# Shaping a minibinder against a bacterial GRAM domain

We begin with a helical minibinder of 73 residues, which laid its second and third helices against the strands and loops of a bacterial GRAM domain-containing protein. Every structure and every effect on binding here came from computation, and none was measured.

The target: MKIDLAPNEKLLREGAANLQRGLETVGGRLVLTDSRLVFSSHAFNVRTGTTDIPLSAVQSVRPCWTRFLGLFPLMPNSLAVATESGDHRFVLSGRSAWADAIGSAVSRLRA

The starting design: DDFDEEDLSEEELSRLFEAFARRSRGSSAFLGILNMFDNLIKESGDEESRRQYARTLKRLVRIYLALLRARNQ

The interface was mostly hydrophobic. On binder helix 2, Ala29, Ile33 and Met36 covered the target's Asn18, Leu23, Thr25 and Val91. Binder Phe30 and Phe37 joined helix 3 on a greasy patch formed by target Phe68, Phe72, Leu74 and Met75, where binder Arg59 hydrogen-bonded to the backbone of Leu74.

## 1. S28R

The first swap, S28R, gave a predicted gain and became the current lead. Neither serine nor arginine at this helix 2 position held a steady target contact. Elsewhere, binder Leu8 reached target Phe72 and binder Leu16 reached target Leu69 and Leu71, while binder Ile63 and Tyr64 left target Phe68. The benefit may have been indirect.

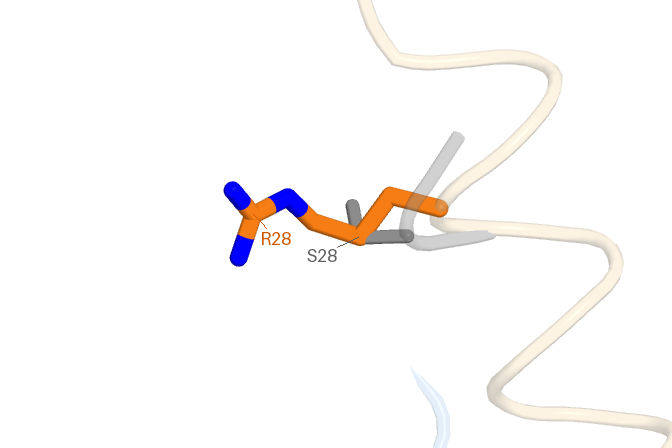
S28R, with no target residue near enough to draw; close-ups show old side chains in gray, new ones in orange and target residues in blue. Dashes in these pictures mark polar contacts in a single prediction; the text counts only contacts that most of the models share.

## 2. L8I, L16F, E43M, L60A

Combining L8I, L16F, E43M and L60A brought a large predicted loss, and the binder could not be placed reliably. Its three leucines had covered target Phe68, Leu69, Leu71, Phe72 and Leu74, whereas its Glu43 only grazed target Ala16. Reshaping so much hydrophobic packing at once probably spoiled the fit.

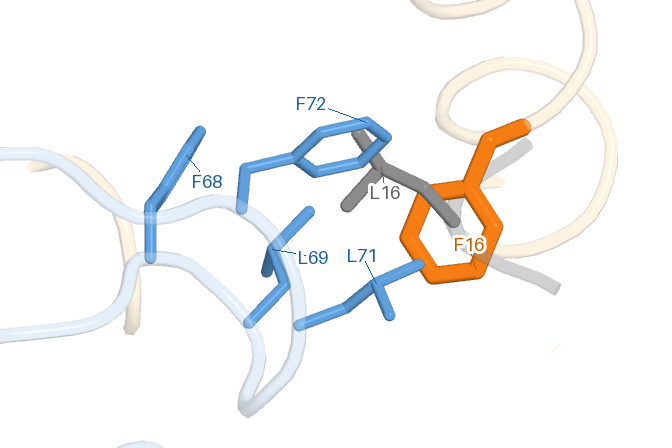
L16F beside target Phe68, Leu69, Leu71 and Phe72.

## 3. L13M

L13M left predicted binding about the same and was not kept. Neither side chain at this helix 1 position engaged the target steadily, so a conservative exchange had little to alter.

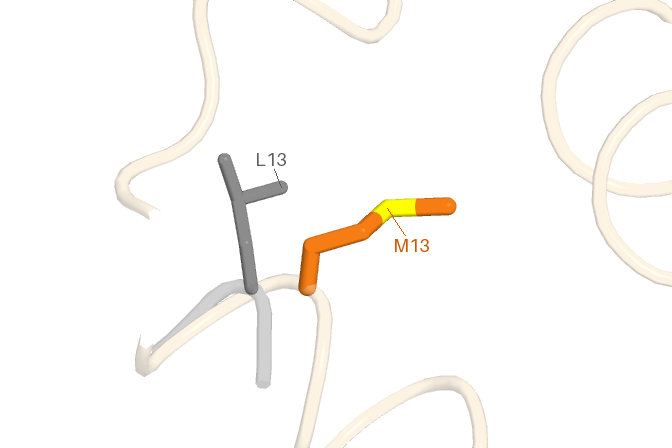
L13M, with no target residue close enough to show.

## 4. F3E, E6S, I33A, T56A

Together, F3E, E6S, I33A and T56A made little predicted difference, and the current lead stood. Binder position 3 let go of target Phe72, and position 6 remained uninvolved. Binder Ala33 lost isoleucine's contact with target Leu74, but Ala56 on helix 3 kept its hold on that leucine and added target Met75. Either these contacts mattered little or opposing effects cancelled.

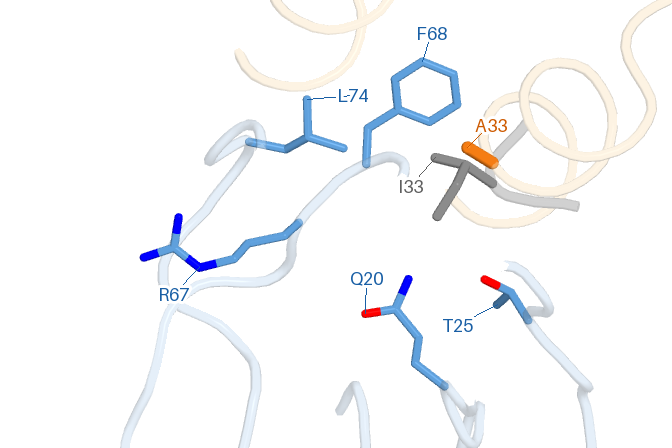
I33A with target Gln20, Thr25, Arg67, Phe68 and Leu74.

## 5. M36R

M36R alone was predicted to diminish binding sharply. Binder Met36 had nestled against target Asn18, Thr25 and Val91, and with arginine no dependable pose emerged. Methionine is flexible and uncharged, so the likely trouble was forcing a bulkier, charged group into a close-packed site.

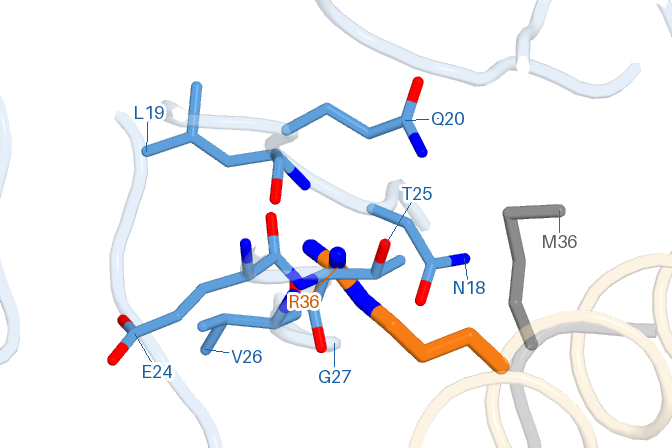
M36R laid onto the earlier design's pose, near target Asn18, Gln20, Glu24 and Thr25.

## 6. A19I, Y53Q

Pairing A19I with Y53Q produced a predicted loss and an uncertain pose. Binder Ala19 had merely brushed target Leu71, while binder Tyr53 had rested on target Met75. Losing an aromatic ring against methionine is a plausible cause, though the added bulk on helix 1 could also have contributed.

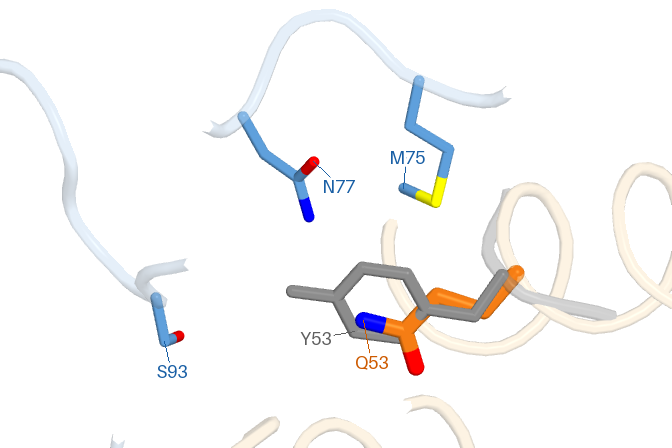
Y53Q with target Met75, Asn77 and Ser93.

## 7. F3Y

With F3Y, predicted binding was essentially unchanged, and the swap was dropped. Phe3, on a binder loop, had touched target Phe72; tyrosine found no lasting partner, and binder Gln52 slipped off target Met75. As in design 4, the loop's contact looked dispensable.

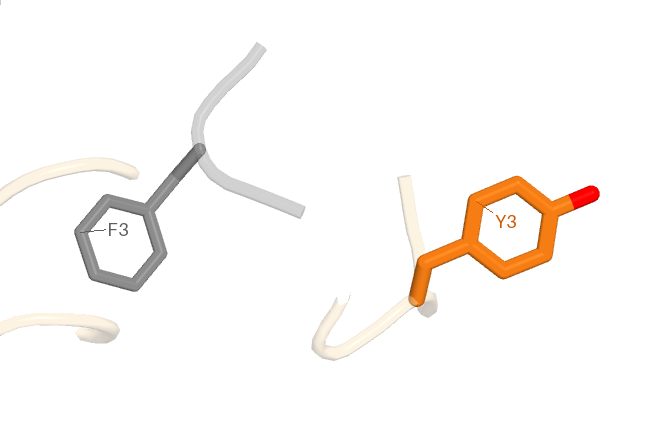
F3Y, with the old binder laid onto the new pose and no target residue near enough to draw.

## 8. L16M, L60A

L16M with L60A was predicted to diminish binding. Binder Met16 retained target Leu71 and Phe72 but lost Leu69, and binder Ala60 retained target Leu74 but lost Phe68. Binder Ile63 moved onto that phenylalanine, while binder Leu8 and Phe37 parted from target Phe72 and Met75, respectively. Alanine's short reach may have loosened the hydrophobic packing, although neither swap was tested alone.

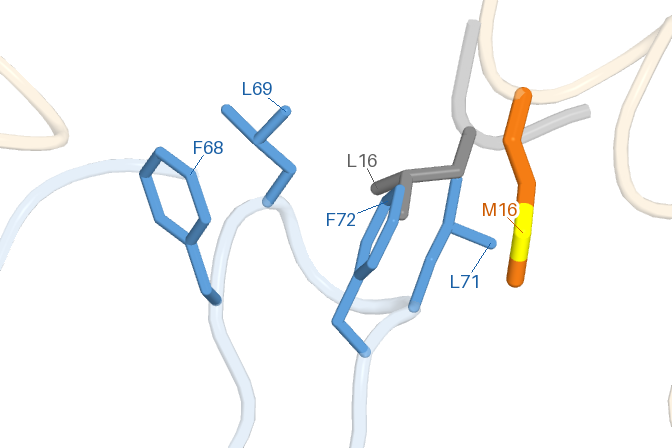
L16M beside target Phe68, Leu69, Leu71 and Phe72.

## 9. L8E, R15Q, L16R, E43G

A large predicted loss followed L8E, R15Q, L16R and E43G, leaving no trustworthy pose. Binder Leu8, Arg15 and Leu16 had lain along target Leu69, Leu71 and Phe72, with binder Glu43 only at the interface's fringe. Turning both leucines into charged residues probably suited that oily surface poorly, and glycine may have weakened helix 2.

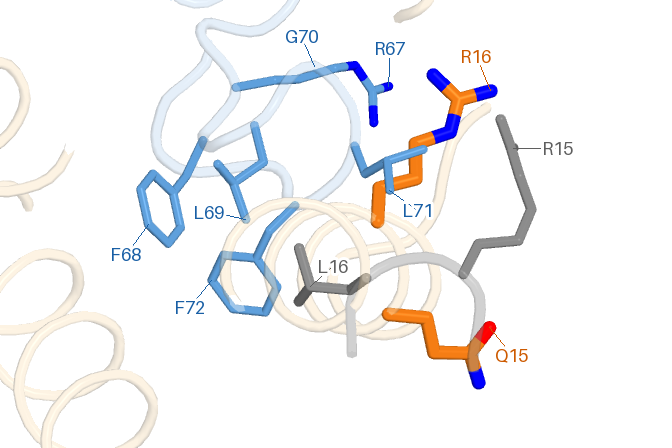
L16R and R15Q laid onto the earlier design's pose, beside target Arg67 through Phe72.

## 10. L16W, F20I, F30W, I33Y

The design carrying L16W, F20I, F30W and I33Y showed a predicted loss. Binder Trp30 stayed on target Phe68. Binder Tyr33 lay against target Thr25, Arg67, Phe68 and Leu74, hydrogen-bonding to the target's Gln20 and Arg67 backbone. However, binder positions 8, 16 and 20 all disengaged. New contacts on helix 2 evidently did not guarantee a better interface overall.

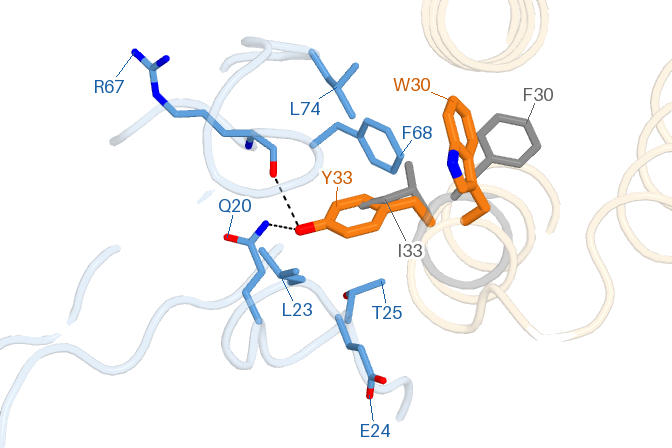
I33Y and F30W with target Gln20, Thr25, Arg67, Phe68 and Leu74.

## 11. G32S, I33T

G32S and I33T were predicted to boost binding, and this design became the current lead. Binder Gly32 had hardly reached target Thr25. Serine leaned on target Glu24 and formed hydrogen bonds with Thr25 involving the backbone of each partner. Binder Thr33 made only glancing contacts, giving up isoleucine's packing against target Leu74. The new polar bonds offer a likely explanation, though the swaps were not separated.

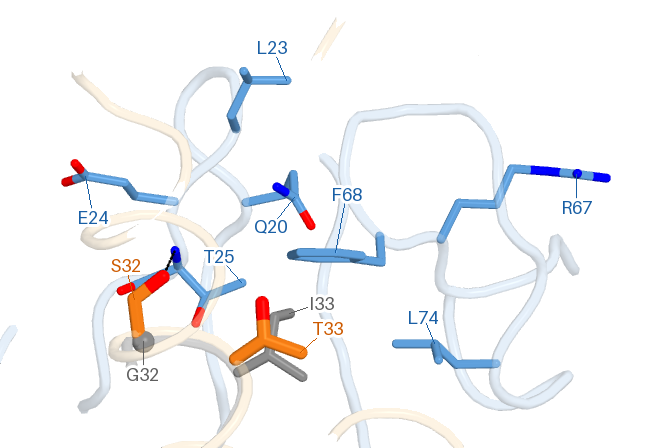
I33T and G32S with target Glu24, Thr25, Phe68 and Leu74.

## 12. L16A

L16A was roughly neutral for predicted binding and was not adopted. Alanine kept target Phe72 but lost Leu69 and Leu71, while binder Arg28 and Ile63 picked up target Glu24 and Phe68, respectively. A large side chain thus seemed unnecessary here. That cast more suspicion on L60A in design 8, although the background had since changed.

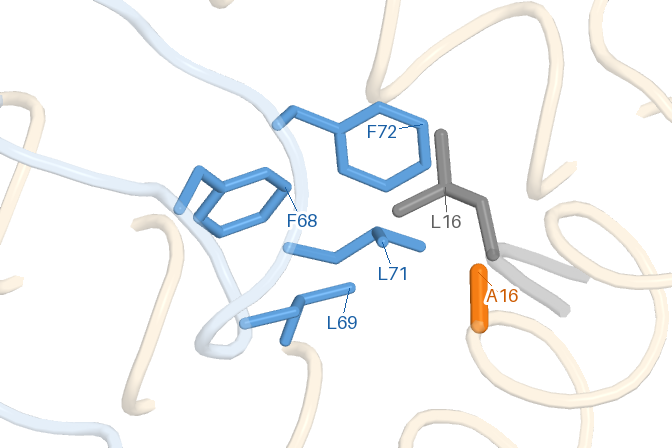
L16A beside target Phe68, Leu69, Leu71 and Phe72.

## 13. F30Y

Predicted binding held steady with F30Y, so the current lead stayed. Both rings sat against target Phe68, and binder Arg28 again reached target Glu24. The aromatic pairing apparently tolerated a hydroxyl without profiting from it.

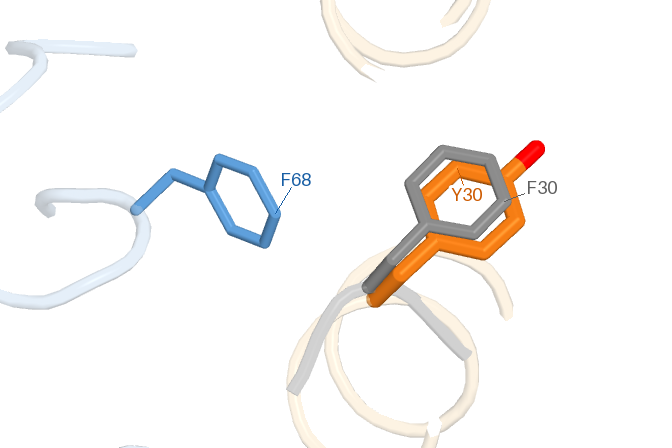
F30Y next to target Phe68.

## 14. F20L, G26P, F37W, T56R

F20L, G26P, F37W and T56R together caused a large predicted loss, with the pose unresolved. Binder Phe20 had contacted target Leu69, and binder Gly26 had skimmed target Phe68. Binder Phe37 and Thr56 had shared target Leu74, where tryptophan and arginine may have been too bulky. Proline could also have distorted helix 2.

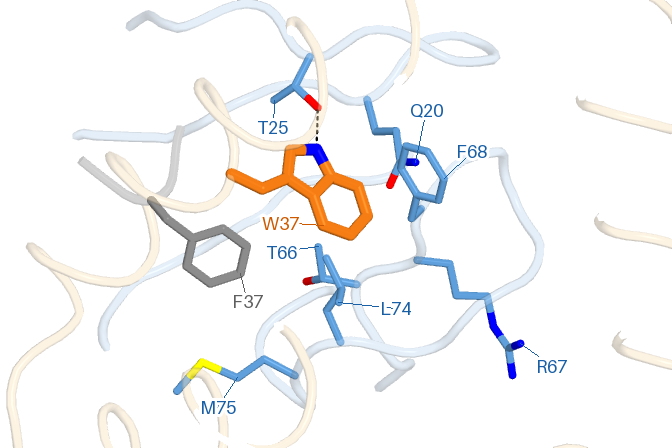
F37W with target Thr25, Thr66, Phe68, Leu74 and Met75.

## 15. R15I, R59P

R15I plus R59P was predicted to diminish binding greatly, and no convincing pose remained. Binder Arg15 had only grazed target Leu71, but binder Arg59 had hydrogen-bonded to the target's Leu74 backbone. Proline cannot donate that bond and tends to break helices, making it the likelier culprit.

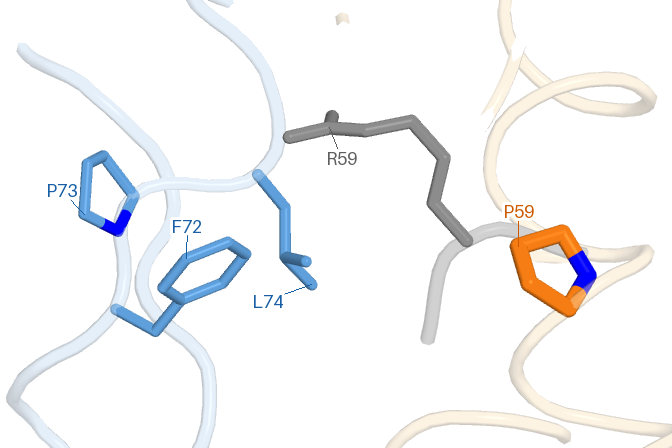
R59P beside target Phe72, Pro73 and Leu74.

## 16. Y53F

The single swap Y53F led to a large predicted loss and no reliable placement. Phenylalanine preserves the ring that had rested on target Met75, so binder Tyr53's hydroxyl appeared important. The contacts did not explain why, since they included no hydrogen bond from it to the target.

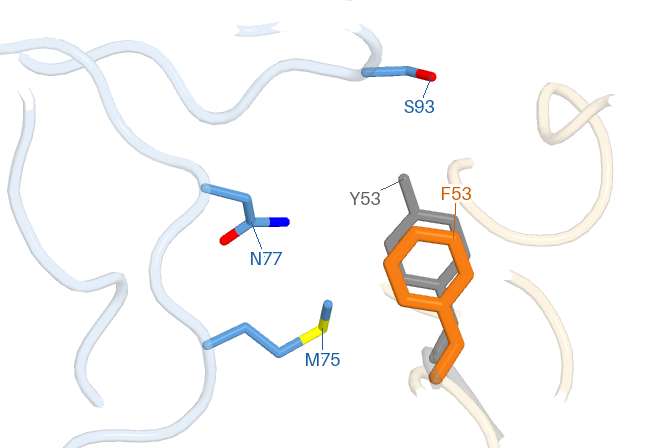
Y53F with target Met75, Asn77 and Ser93.

## 17. G26V, L67F

G26V and L67F yielded a predicted gain, making this design the current lead. Binder Val26 lightly touched target Phe68 and Leu69, while binder Phe67 gave up leucine's faint contact with them. Binder Arg28 and Ile63 engaged target Glu24 and Phe68, and binder Arg59 switched its bond from the backbone of target Leu74 to that of Pro73. With so little direct contact from either swap, a resettling of the helices may have been responsible.

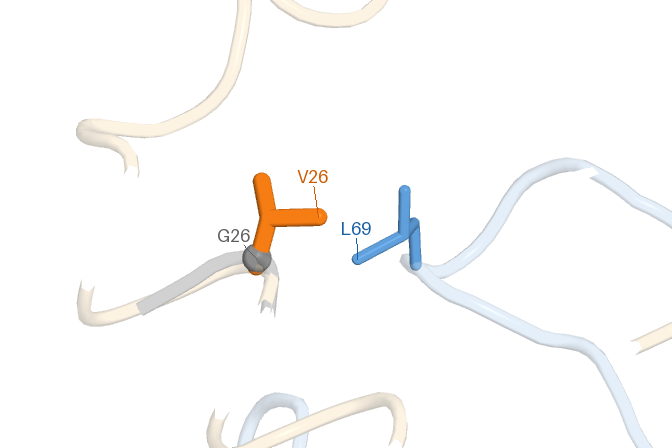
G26V next to target Leu69.

## 18. L8V, E43D, Y53W, L60Y

For L8V, E43D, Y53W and L60Y, the result was a large predicted loss without a credible pose. Binder Leu8 and Glu43 had made little or no contact, whereas binder Tyr53 and Leu60 had pressed against target Met75 and Phe68, respectively. Larger rings at those helix 3 positions probably fitted badly.

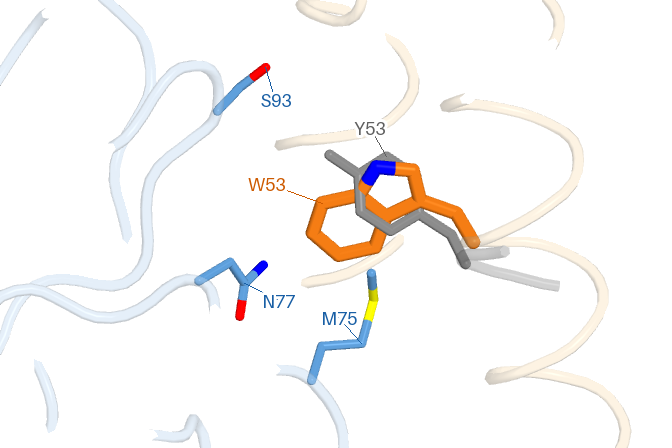
Y53W with target Met75, Asn77 and Ser93.

## 19. L13M, F37L, Q52M, T56A

L13M, F37L, Q52M and T56A were predicted to boost binding, and all were kept. Binder Met52 extended beyond target Met75 to Pro76 and Asn77. Binder Leu37 held target Met75 but released Leu74, while binder Ala56 touched both, and binder Met13 stayed uninvolved. Binder Met36 added target Thr66, and binder Arg59 returned to target Leu74, though binder Ser32 left target Glu24. A better nonpolar fit around target Met75 seems plausible, but no single swap can take the credit.

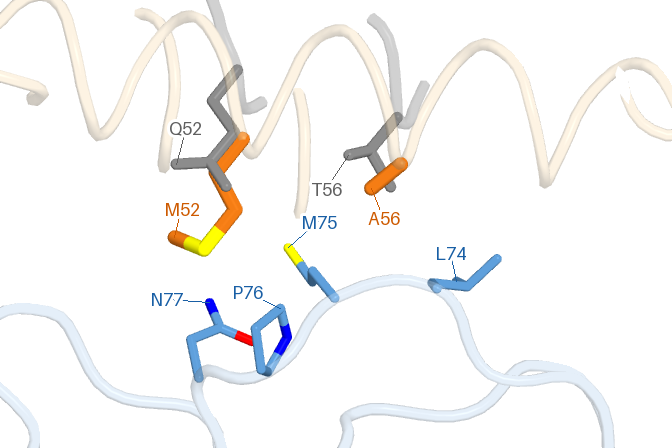
Q52M and T56A with target Leu74, Met75, Pro76 and Asn77.

## The final design and what the target wants

Design 19 was the best overall, a large predicted gain over the start with a confidently modelled interface. It carried L13M, G26V, S28R, G32S, I33T, F37L, Q52M, T56A and L67F.

Its sequence: DDFDEEDLSEEEMSRLFEAFARRSRVSRAFLSTLNMLDNLIKESGDEESRRMYARALKRLVRIYLAFLRARNQ

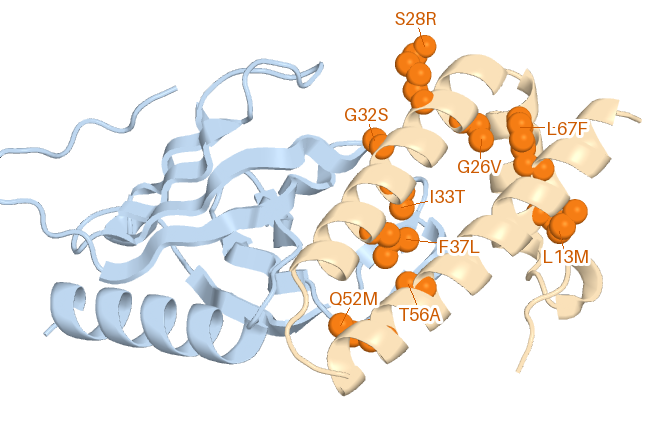
The final complex, with the target pale blue, the binder pale orange and side chains that differ from the start as orange spheres.

The predictions favored a hydrophobic face built from helices 2 and 3, supported by polar bonds. On binder helix 2, that meant methionine at 36 against target Asn18, Thr25, Thr66 and Val91, a small residue at 29 by target Leu23, and an aromatic ring at 30 against target Phe68. Binder Ser32 bonded to the target's Thr25 backbone, and binder Arg28 ended in a salt bridge with target Glu24.

Around target Leu74 and Met75, they favored the binder's nonpolar Leu37, Met52 and Ala56 as a set, specifically tyrosine at 53, and arginine at 59 to reach the target backbone. The binder's aliphatic Leu60 and Ile63 covered target Phe68 and Phe72.

Binder positions 3, 13 and 16 tolerated some change. The predictions argued most directly against arginine at 36 and against removing the hydroxyl at 53. Less certainly, because those swaps came in groups, they disfavored prolines within helices, charges facing the target's Leu69, Leu71 and Phe72, and either shrinking or enlarging the binder's Leu60.